Nanobody design against a bacterial DUF3850 domain-containing protein

Target sequence: MVHELKIWPEYFDAVEAGLKTFEIRQDDRGYKSGDVLTLREYDPTEQAYTGRALCRRVTYTSTFAQRAGYVVMALGNIDRSRVNVRTEQTIP

Starting nanobody, numbered sequentially along the chain: QVQLQESGGGLVQAGGSLKLSCTASGLNGEILAMGWFRQIARKKREFVASIATILDLTNYLDSVKGRFIISRDDAKNTLYLQMNSLKPEDTAVYYCAALIEYIEGGRPRESTYWGQGTQVTVSS

Computed backbone of the complex, before any changes:
């Protein structure tokens, strides 16, 4: 499954740099290990996508110590990039 | 105010070892991840290793896998990088980074904080 998600510029930078190896989201889509996230950088001040995007594979999911309905997704690299595959969702 | 202080850098011969430390203080929120980056002169800062404290997961730059070990001591808010089998190519200024979650306007936000860097020099 491939999910398209909005991500704020400062969070995008942390993912790109390798520091942020996870995503925390309300689990409204049934995220599973093996899924691909297309993280599209979205500037909330300009209310527009910036044109940058990253693809990451969900390698592990957990609800441990999370608010009800939320999931933590561990992110790994993938061999090829994917963009613009589904729906948008704002960062919680 | 958030501060990260690196230590443990220095001069070592190829094949040697060093252990870097980074202590976080003045926290305005919860540390979600910490990592090490390095900068070789006139190049972009390069990722070395990270630990996602929320998942207790580690990641490494391929060229350092098996030689470098990242770890942390939560009680001391301290991040470590054990650097073994050092090569001249590992010569760089090493920077500690922390991703911290804090509340702004009633909403969670994340910011990355950086230390001042510590020099590691590996002689042949």

All structures and binding outcomes here are computational predictions, and none was measured in an assay.

1. The first step put aspartate in place of the binder's Leu32, isoleucine in place of Gly35 and leucine in place of Arg109. Leu32 in CDR1 had rested against target Phe22, Gly35 had grazed target Leu19, and Arg109 in CDR3 had formed a salt bridge with target Glu10. With these changes, predicted affinity fell sharply. No reliable pose emerged, and the starting design remained the current lead. A charge beside an aromatic ring, added bulk at 35 and the removal of an ion pair could each have contributed.

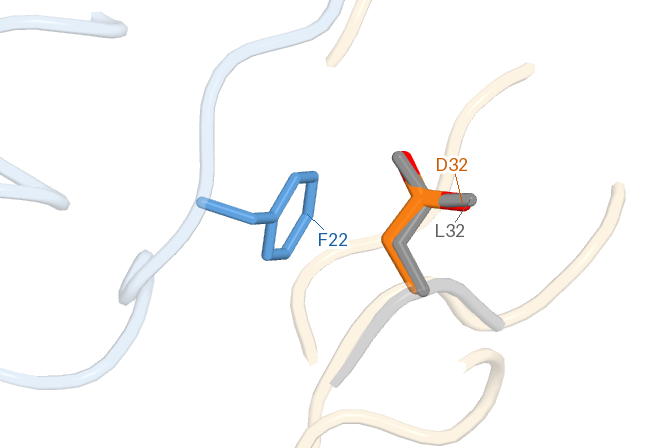
Aspartate in place of Leu32 near target Phe22, overlaid on the starting pose, with the old side chain gray, the new one orange and target residues blue. Here and below, any dashes link polar atoms that lie close in one sampled model; the discussion ignores those that don't recur across predictions.

2. Arginine went in place of Ala33 in CDR1, and phenylalanine in place of Leu57 in CDR2. Ala33 had packed against target Leu19, while Leu57 had only brushed target Ala74. The pair greatly weakened modelled binding and was dropped. The complex could not be placed with confidence. A long, charged arginine seems ill suited to a small hydrophobic contact, though the phenylalanine may share the blame.

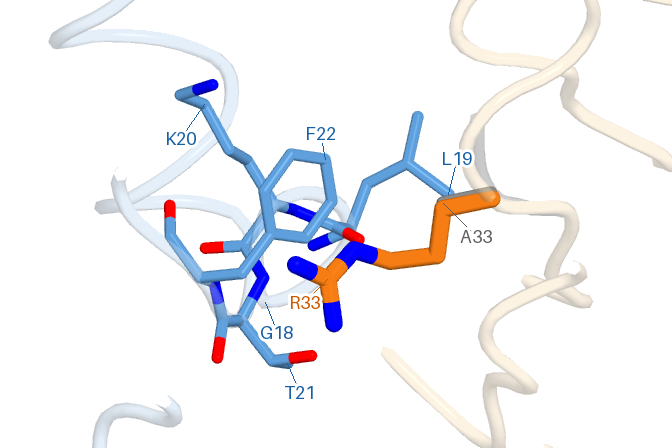
Arginine in place of Ala33, overlaid on the starting pose beside target Gly18 through Phe22.

3. This step put serine in place of Gly35, asparagine in place of Ser50 and serine in place of Arg109. Gly35 had lain at the edge of target Leu19, Ser50 in CDR2 had hydrogen-bonded to the backbone of target Gly18, and Arg109 had paired with target Glu10. The predictions made the binder far less potent than the current lead, which stayed. There was no dependable pose. Disturbing two polar contacts at once may explain the loss, but the individual effects could not be separated.

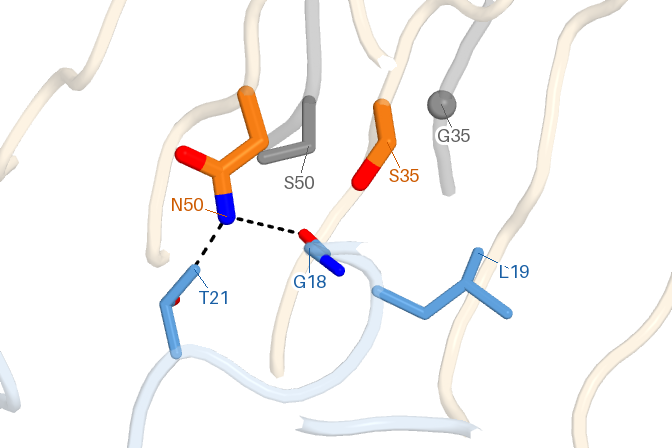
Asparagine in place of Ser50 and serine in place of Gly35, with target Gly18, Leu19 and Thr21.

4. Isoleucine was tried alone in place of Gly35, which had made only marginal contact with target Leu19. The variant was predicted to bind much worse and was discarded. Again the binding mode was unresolved, so this change by itself was enough to produce a loss like that in step 1. Glycine probably leaves room that a branched side chain would crowd, either against Leu19 or within the nanobody.

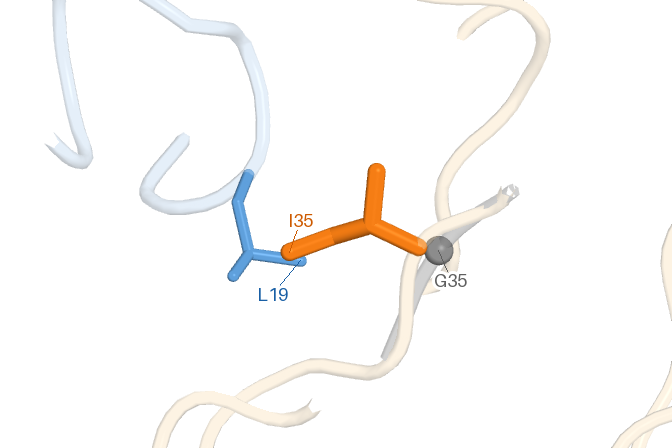
Isoleucine in place of Gly35, overlaid on the starting pose next to target Leu19.

5. Proline went in place of Ile54, a CDR2 residue that had packed against target Phe22, Ile24 and Val72. This binder was a stronger predicted hit and became the current lead. Pro54 kept only the Phe22 contact, but the binder's Leu57 now settled against target Thr21 and Ala74. Proline restricts the backbone, and it may have held the loop in a shape that seated its neighbors better.

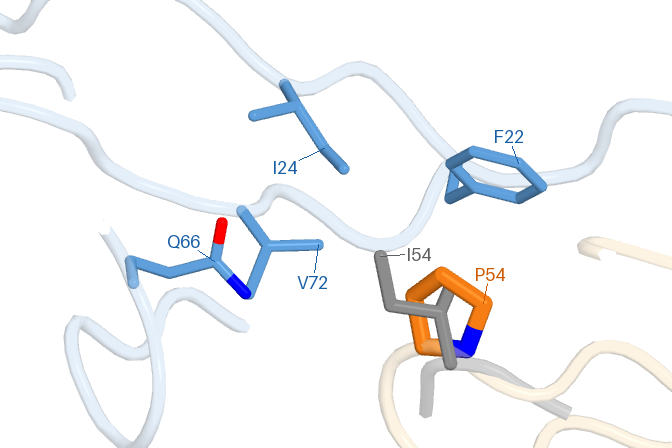
Proline in place of Ile54, with target Phe22, Ile24, Gln66 and Val72.

6. The next change was serine in place of Thr53, a CDR2 residue with no persistent target contact. Once it was made, predicted affinity held about level, and the current lead kept its threonine. Ser53 did not engage the target either. Removing a methyl group that touched nothing on the target apparently mattered little.

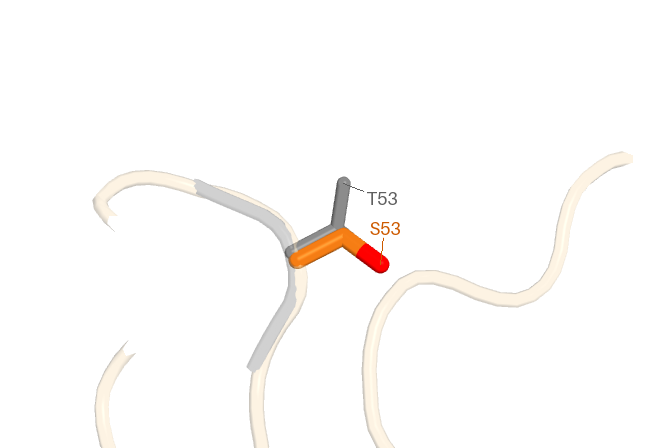
Serine in place of Thr53, with no target residue near enough to draw.

7. Isoleucine went in place of Leu32 and tyrosine in place of Leu55. Leu32 had leaned on target Phe22, and Leu55 in CDR2 had covered Tyr60, Val72 and Ala74 on the target's strands. Together the changes severely weakened computed binding, and neither was kept. The variant had no trustworthy pose. Tyrosine may be too large for the patch that leucine filled, and isoleucine branches closer to the backbone than leucine, so either could have spoiled the fit.

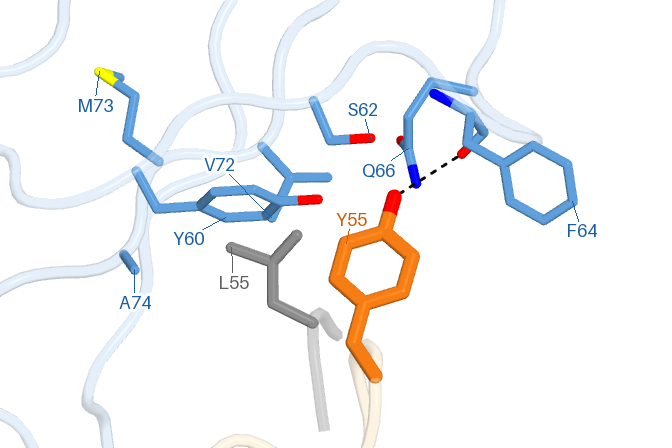
Tyrosine in place of Leu55, with target residues including Tyr60, Val72 and Ala74.

8. Three CDR3 changes came together: arginine in place of Ile103, tyrosine in place of Pro108 and histidine in place of Ser111. Pro108 had skimmed target Tyr11, and the other two had made no steady contact. In the model, they left the binder more potent, and all three entered the current lead. Tyr108 packed against target Arg67, while Arg103 stayed uninvolved. His111 both packed against and hydrogen-bonded to target Glu10, and the binder's Thr112 gained a backbone hydrogen bond to the same residue. The new contacts plausibly anchored CDR3, although this step alone could not apportion the credit.

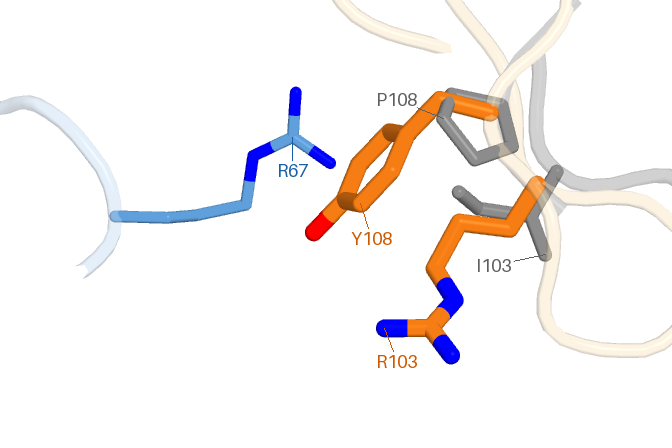
Tyrosine in place of Pro108 and arginine in place of Ile103, with target Arg67.

9. This step put tyrosine in place of Leu55, methionine in place of Tyr108 and glutamate in place of Thr112. On the target, Leu55 had contacted Tyr60, Val72 and Ala74, Tyr108 had contacted Arg67, and Thr112 had made its backbone bond to Glu10. The variant was expected to bind far worse and was set aside. It docked differently: Tyr55 met target Ile24 and hydrogen-bonded to Gln66, Met108 lay against Gln26 and Asp28, and Glu112 hydrogen-bonded to Trp8 while packing on it, Tyr42 and Pro44. Bulk at 55 or a negative charge near Glu10 may have disfavored the original pose, and the new contacts did not compensate.

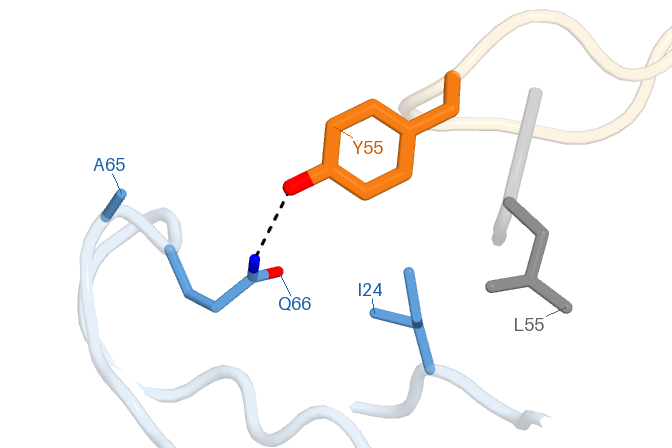
Tyrosine in place of Leu55, with the earlier binder overlaid on the variant's pose near target Ile24, Ala65 and Gln66.

10. Threonine went in place of His111, which had packed against and hydrogen-bonded to target Glu10. This binder was a weaker predicted hit than the current lead, so histidine stayed. Thr111 made no lasting contact, and the backbone bond from Thr112 to Glu10 disappeared too. Like the original serine, threonine is probably too short to reach the glutamate, whereas histidine can reach it and may steady the adjacent backbone.

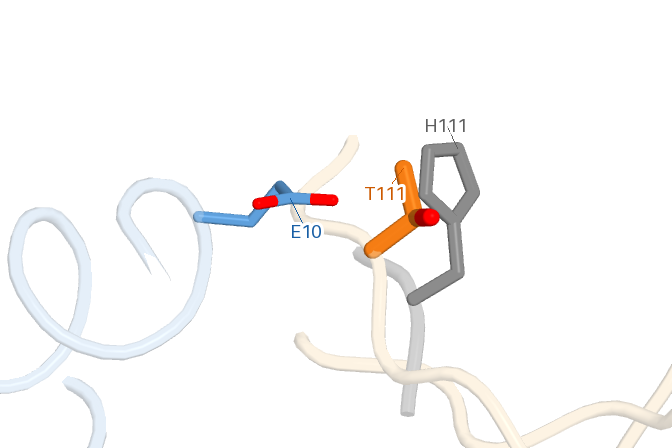
Threonine in place of His111, with target Glu10.

11. Asparagine went in place of Leu99, the CDR3 residue nestled against target Leu19, Lys20 and Phe22. With this single change, modelled affinity dropped steeply, and leucine was retained. No convincing pose was found. Asparagine is close to leucine in size, so the likely problem was a polar amide on a surface formed by leucine, phenylalanine and the hydrocarbon stem of lysine.

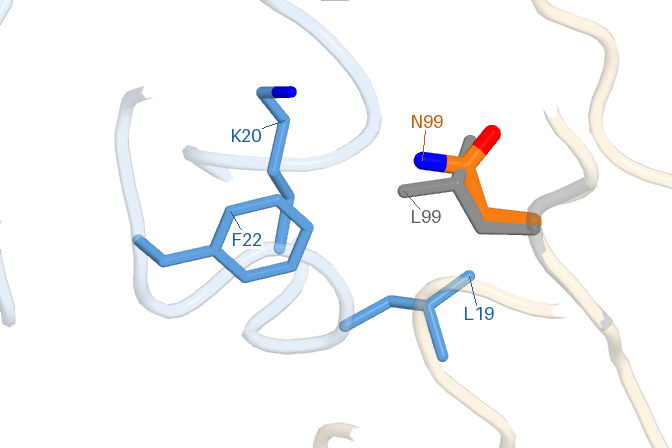
Asparagine in place of Leu99, overlaid on the earlier pose with target Leu19, Lys20 and Phe22.

12. Serine went in place of Asn59 in CDR2, and arginine in place of Thr112. Asn59 had lightly touched target Thr21, and the backbone of Thr112 had bonded to target Glu10. The two changes weakened predicted binding by a wide margin and were not carried forward. The pose was too uncertain to read contacts from. Arginine might have complemented the nearby glutamate in charge, but may have been too bulky here; the serine's part remained unknown.

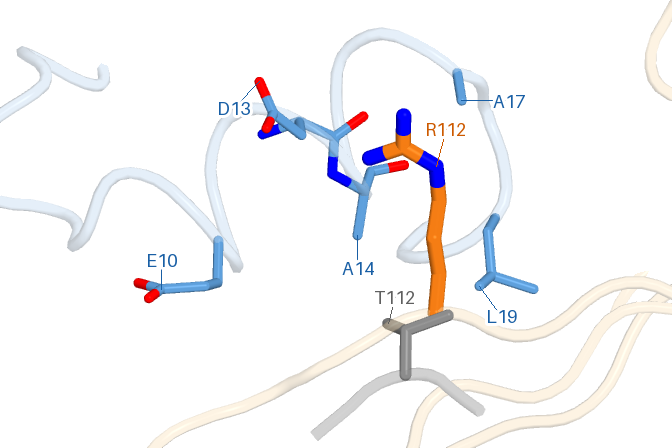
Arginine in place of Thr112, with target Glu10, Asp13, Ala14, Ala17 and Leu19.

13. This step put serine in place of Glu30 in CDR1 and isoleucine in place of Thr58 in CDR2. Neither old residue had been in regular contact with the target. The pair was predicted to render the binder more potent, and both changes joined the current lead. The new residues made no steady contacts either, so the interface did not explain the gain. An indirect effect on loop shape or charge was possible.

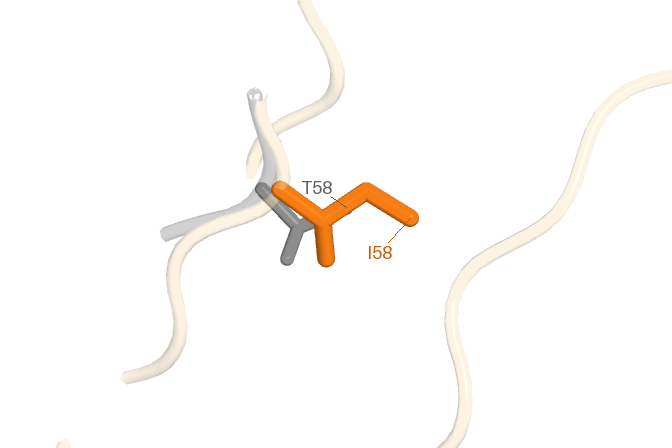
Isoleucine in place of Thr58, with no target residue within drawing range.

14. Arginine went in place of Tyr108, which had lain against target Arg67. The variant was computed to bind about equally well, and the current lead was unchanged. Arg108 gave up that contact and merely grazed target Tyr11. The Arg67 contact therefore seemed dispensable, which, with step 10, pointed to His111 as the likelier source of the gain in step 8.

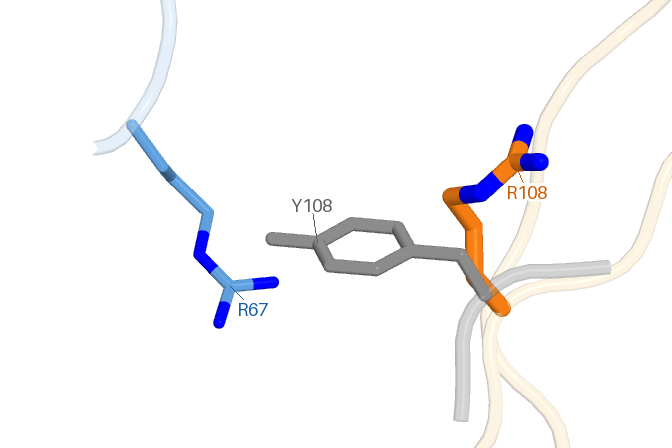
Arginine in place of Tyr108, with target Arg67.

15. Phenylalanine went in place of Leu32, glutamine in place of Tyr108 and asparagine in place of Glu110. Leu32 had touched target Phe22, and Tyr108 target Arg67. Glu110 in CDR3 had formed a salt bridge with target Lys20, besides packing against target Tyr11 and making a backbone hydrogen bond to it. This binder was a much weaker predicted hit and was passed over. Phe32 still met Phe22, Gln108 just reached target Trp8, and Asn110 packed against Glu10 and Tyr11 without either polar bond. His111 let go of Glu10, and Leu99 traded Phe22 for target Ala14. Losing the charge at 110 may have loosened CDR3, though that change was not isolated.

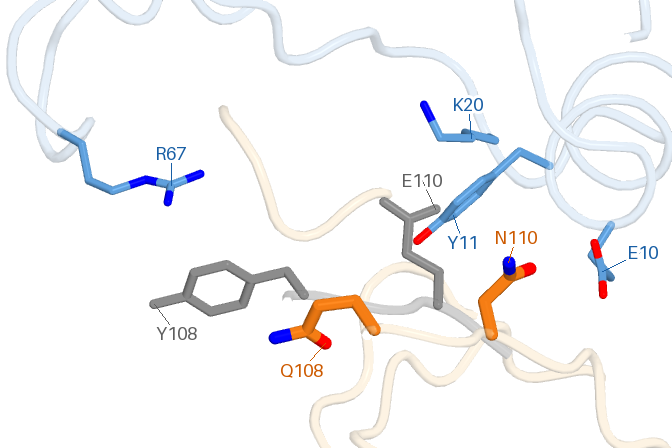
Asparagine in place of Glu110 and glutamine in place of Tyr108, with target Glu10, Tyr11, Lys20 and Arg67.

16. This step put threonine in place of Ser50, arginine in place of Tyr108 and leucine in place of Thr112. Ser50 had bonded to the backbone of target Gly18, Tyr108 had rested on target Arg67, and Thr112 had combined its Glu10 backbone bond with packing against target Leu19. With all three in the binder, predicted affinity fell heavily, and the current lead stood. Both hydrogen bonds were gone: Thr50 packed against Leu19 instead, Leu112 only skirted Ala14 and Leu19, and Arg108 brushed Tyr11. The binder's Arg107 reached target Trp8, but its Phe47 left Gly18 and its Leu99 left Phe22. Since Arg108 alone had been tolerated, extra bulk at 50 or 112 was the likelier cause.

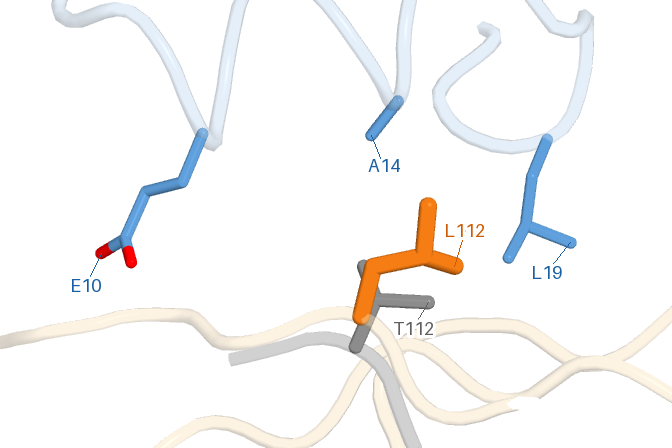
Leucine in place of Thr112, with target Glu10, Ala14 and Leu19.

17. Arginine went in place of Gly35 and histidine in place of Leu55. Gly35 had barely reached target Leu19, while Leu55 had packed across target Tyr60, Val72 and Ala74. The combination greatly weakened modelled binding and was rejected. No credible pose resulted. Arginine probably overfilled the space at 35, and a polar ring may have matched the hydrophobic patch less well than leucine.

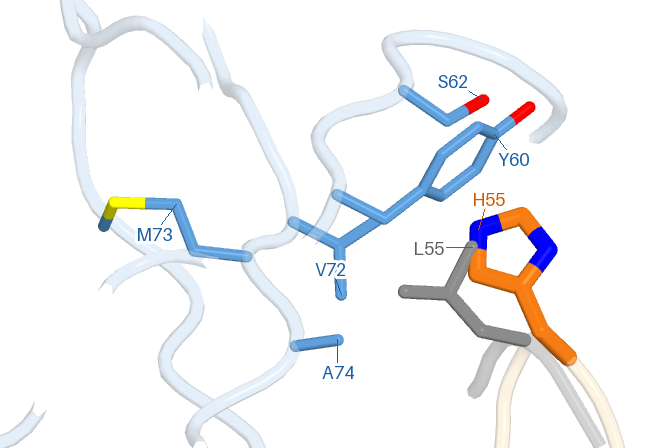
Histidine in place of Leu55, overlaid on the earlier pose with target Tyr60, Ser62, Val72, Met73 and Ala74.

The best design was the lead from step 13, carrying Ser30, Pro54, Ile58, Arg103, Tyr108 and His111. It had a confidently modelled interface and was predicted to bind far better than the starting nanobody.

Final sequence: QVQLQESGGGLVQAGGSLKLSCTASGLNGSILAMGWFRQIARKKREFVASIATPLDLINYLDSVKGRFIISRDDAKNTLYLQMNSLKPEDTAVYYCAALIEYREGGRYREHTYWGQGTQVTVSS

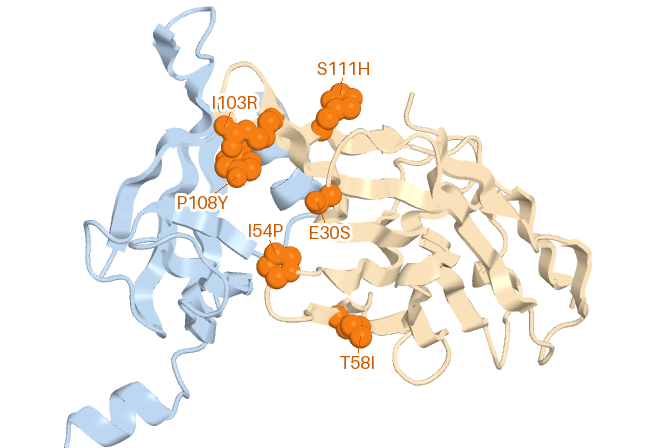
The whole final complex, with the target pale blue, the binder pale orange and side chains that differ from the start as orange spheres.

The predictions favored hydrophobic cover for target Leu19 and Phe22, supplied by the binder's Leu99, Leu32, Ala33, Ala52 and Pro54, with framework Phe37 and Phe47 against target Ala17 through Leu19. Leu55 and Leu57 extended this cover to target Thr21, Tyr60, Val72 and Ala74. The preferred polar partners were a small hydroxyl at binder position 50 for the Gly18 backbone, glutamate at 110 for Lys20 and Tyr11, and histidine at 111, backed by Thr112, for Glu10. Arg109, which began paired with Glu10, ended against target Trp8. Positions 53 and 108 each tolerated a substitution.

Single changes argued against a branched side chain at 35, a polar amide at 99 and a short side chain at 111. Evidence from combined changes was less direct, but the predictions also disfavored aromatic rings at 55, larger residues at 33, 50 and 112, replacements for Leu32, and loss of the negative charge at 110.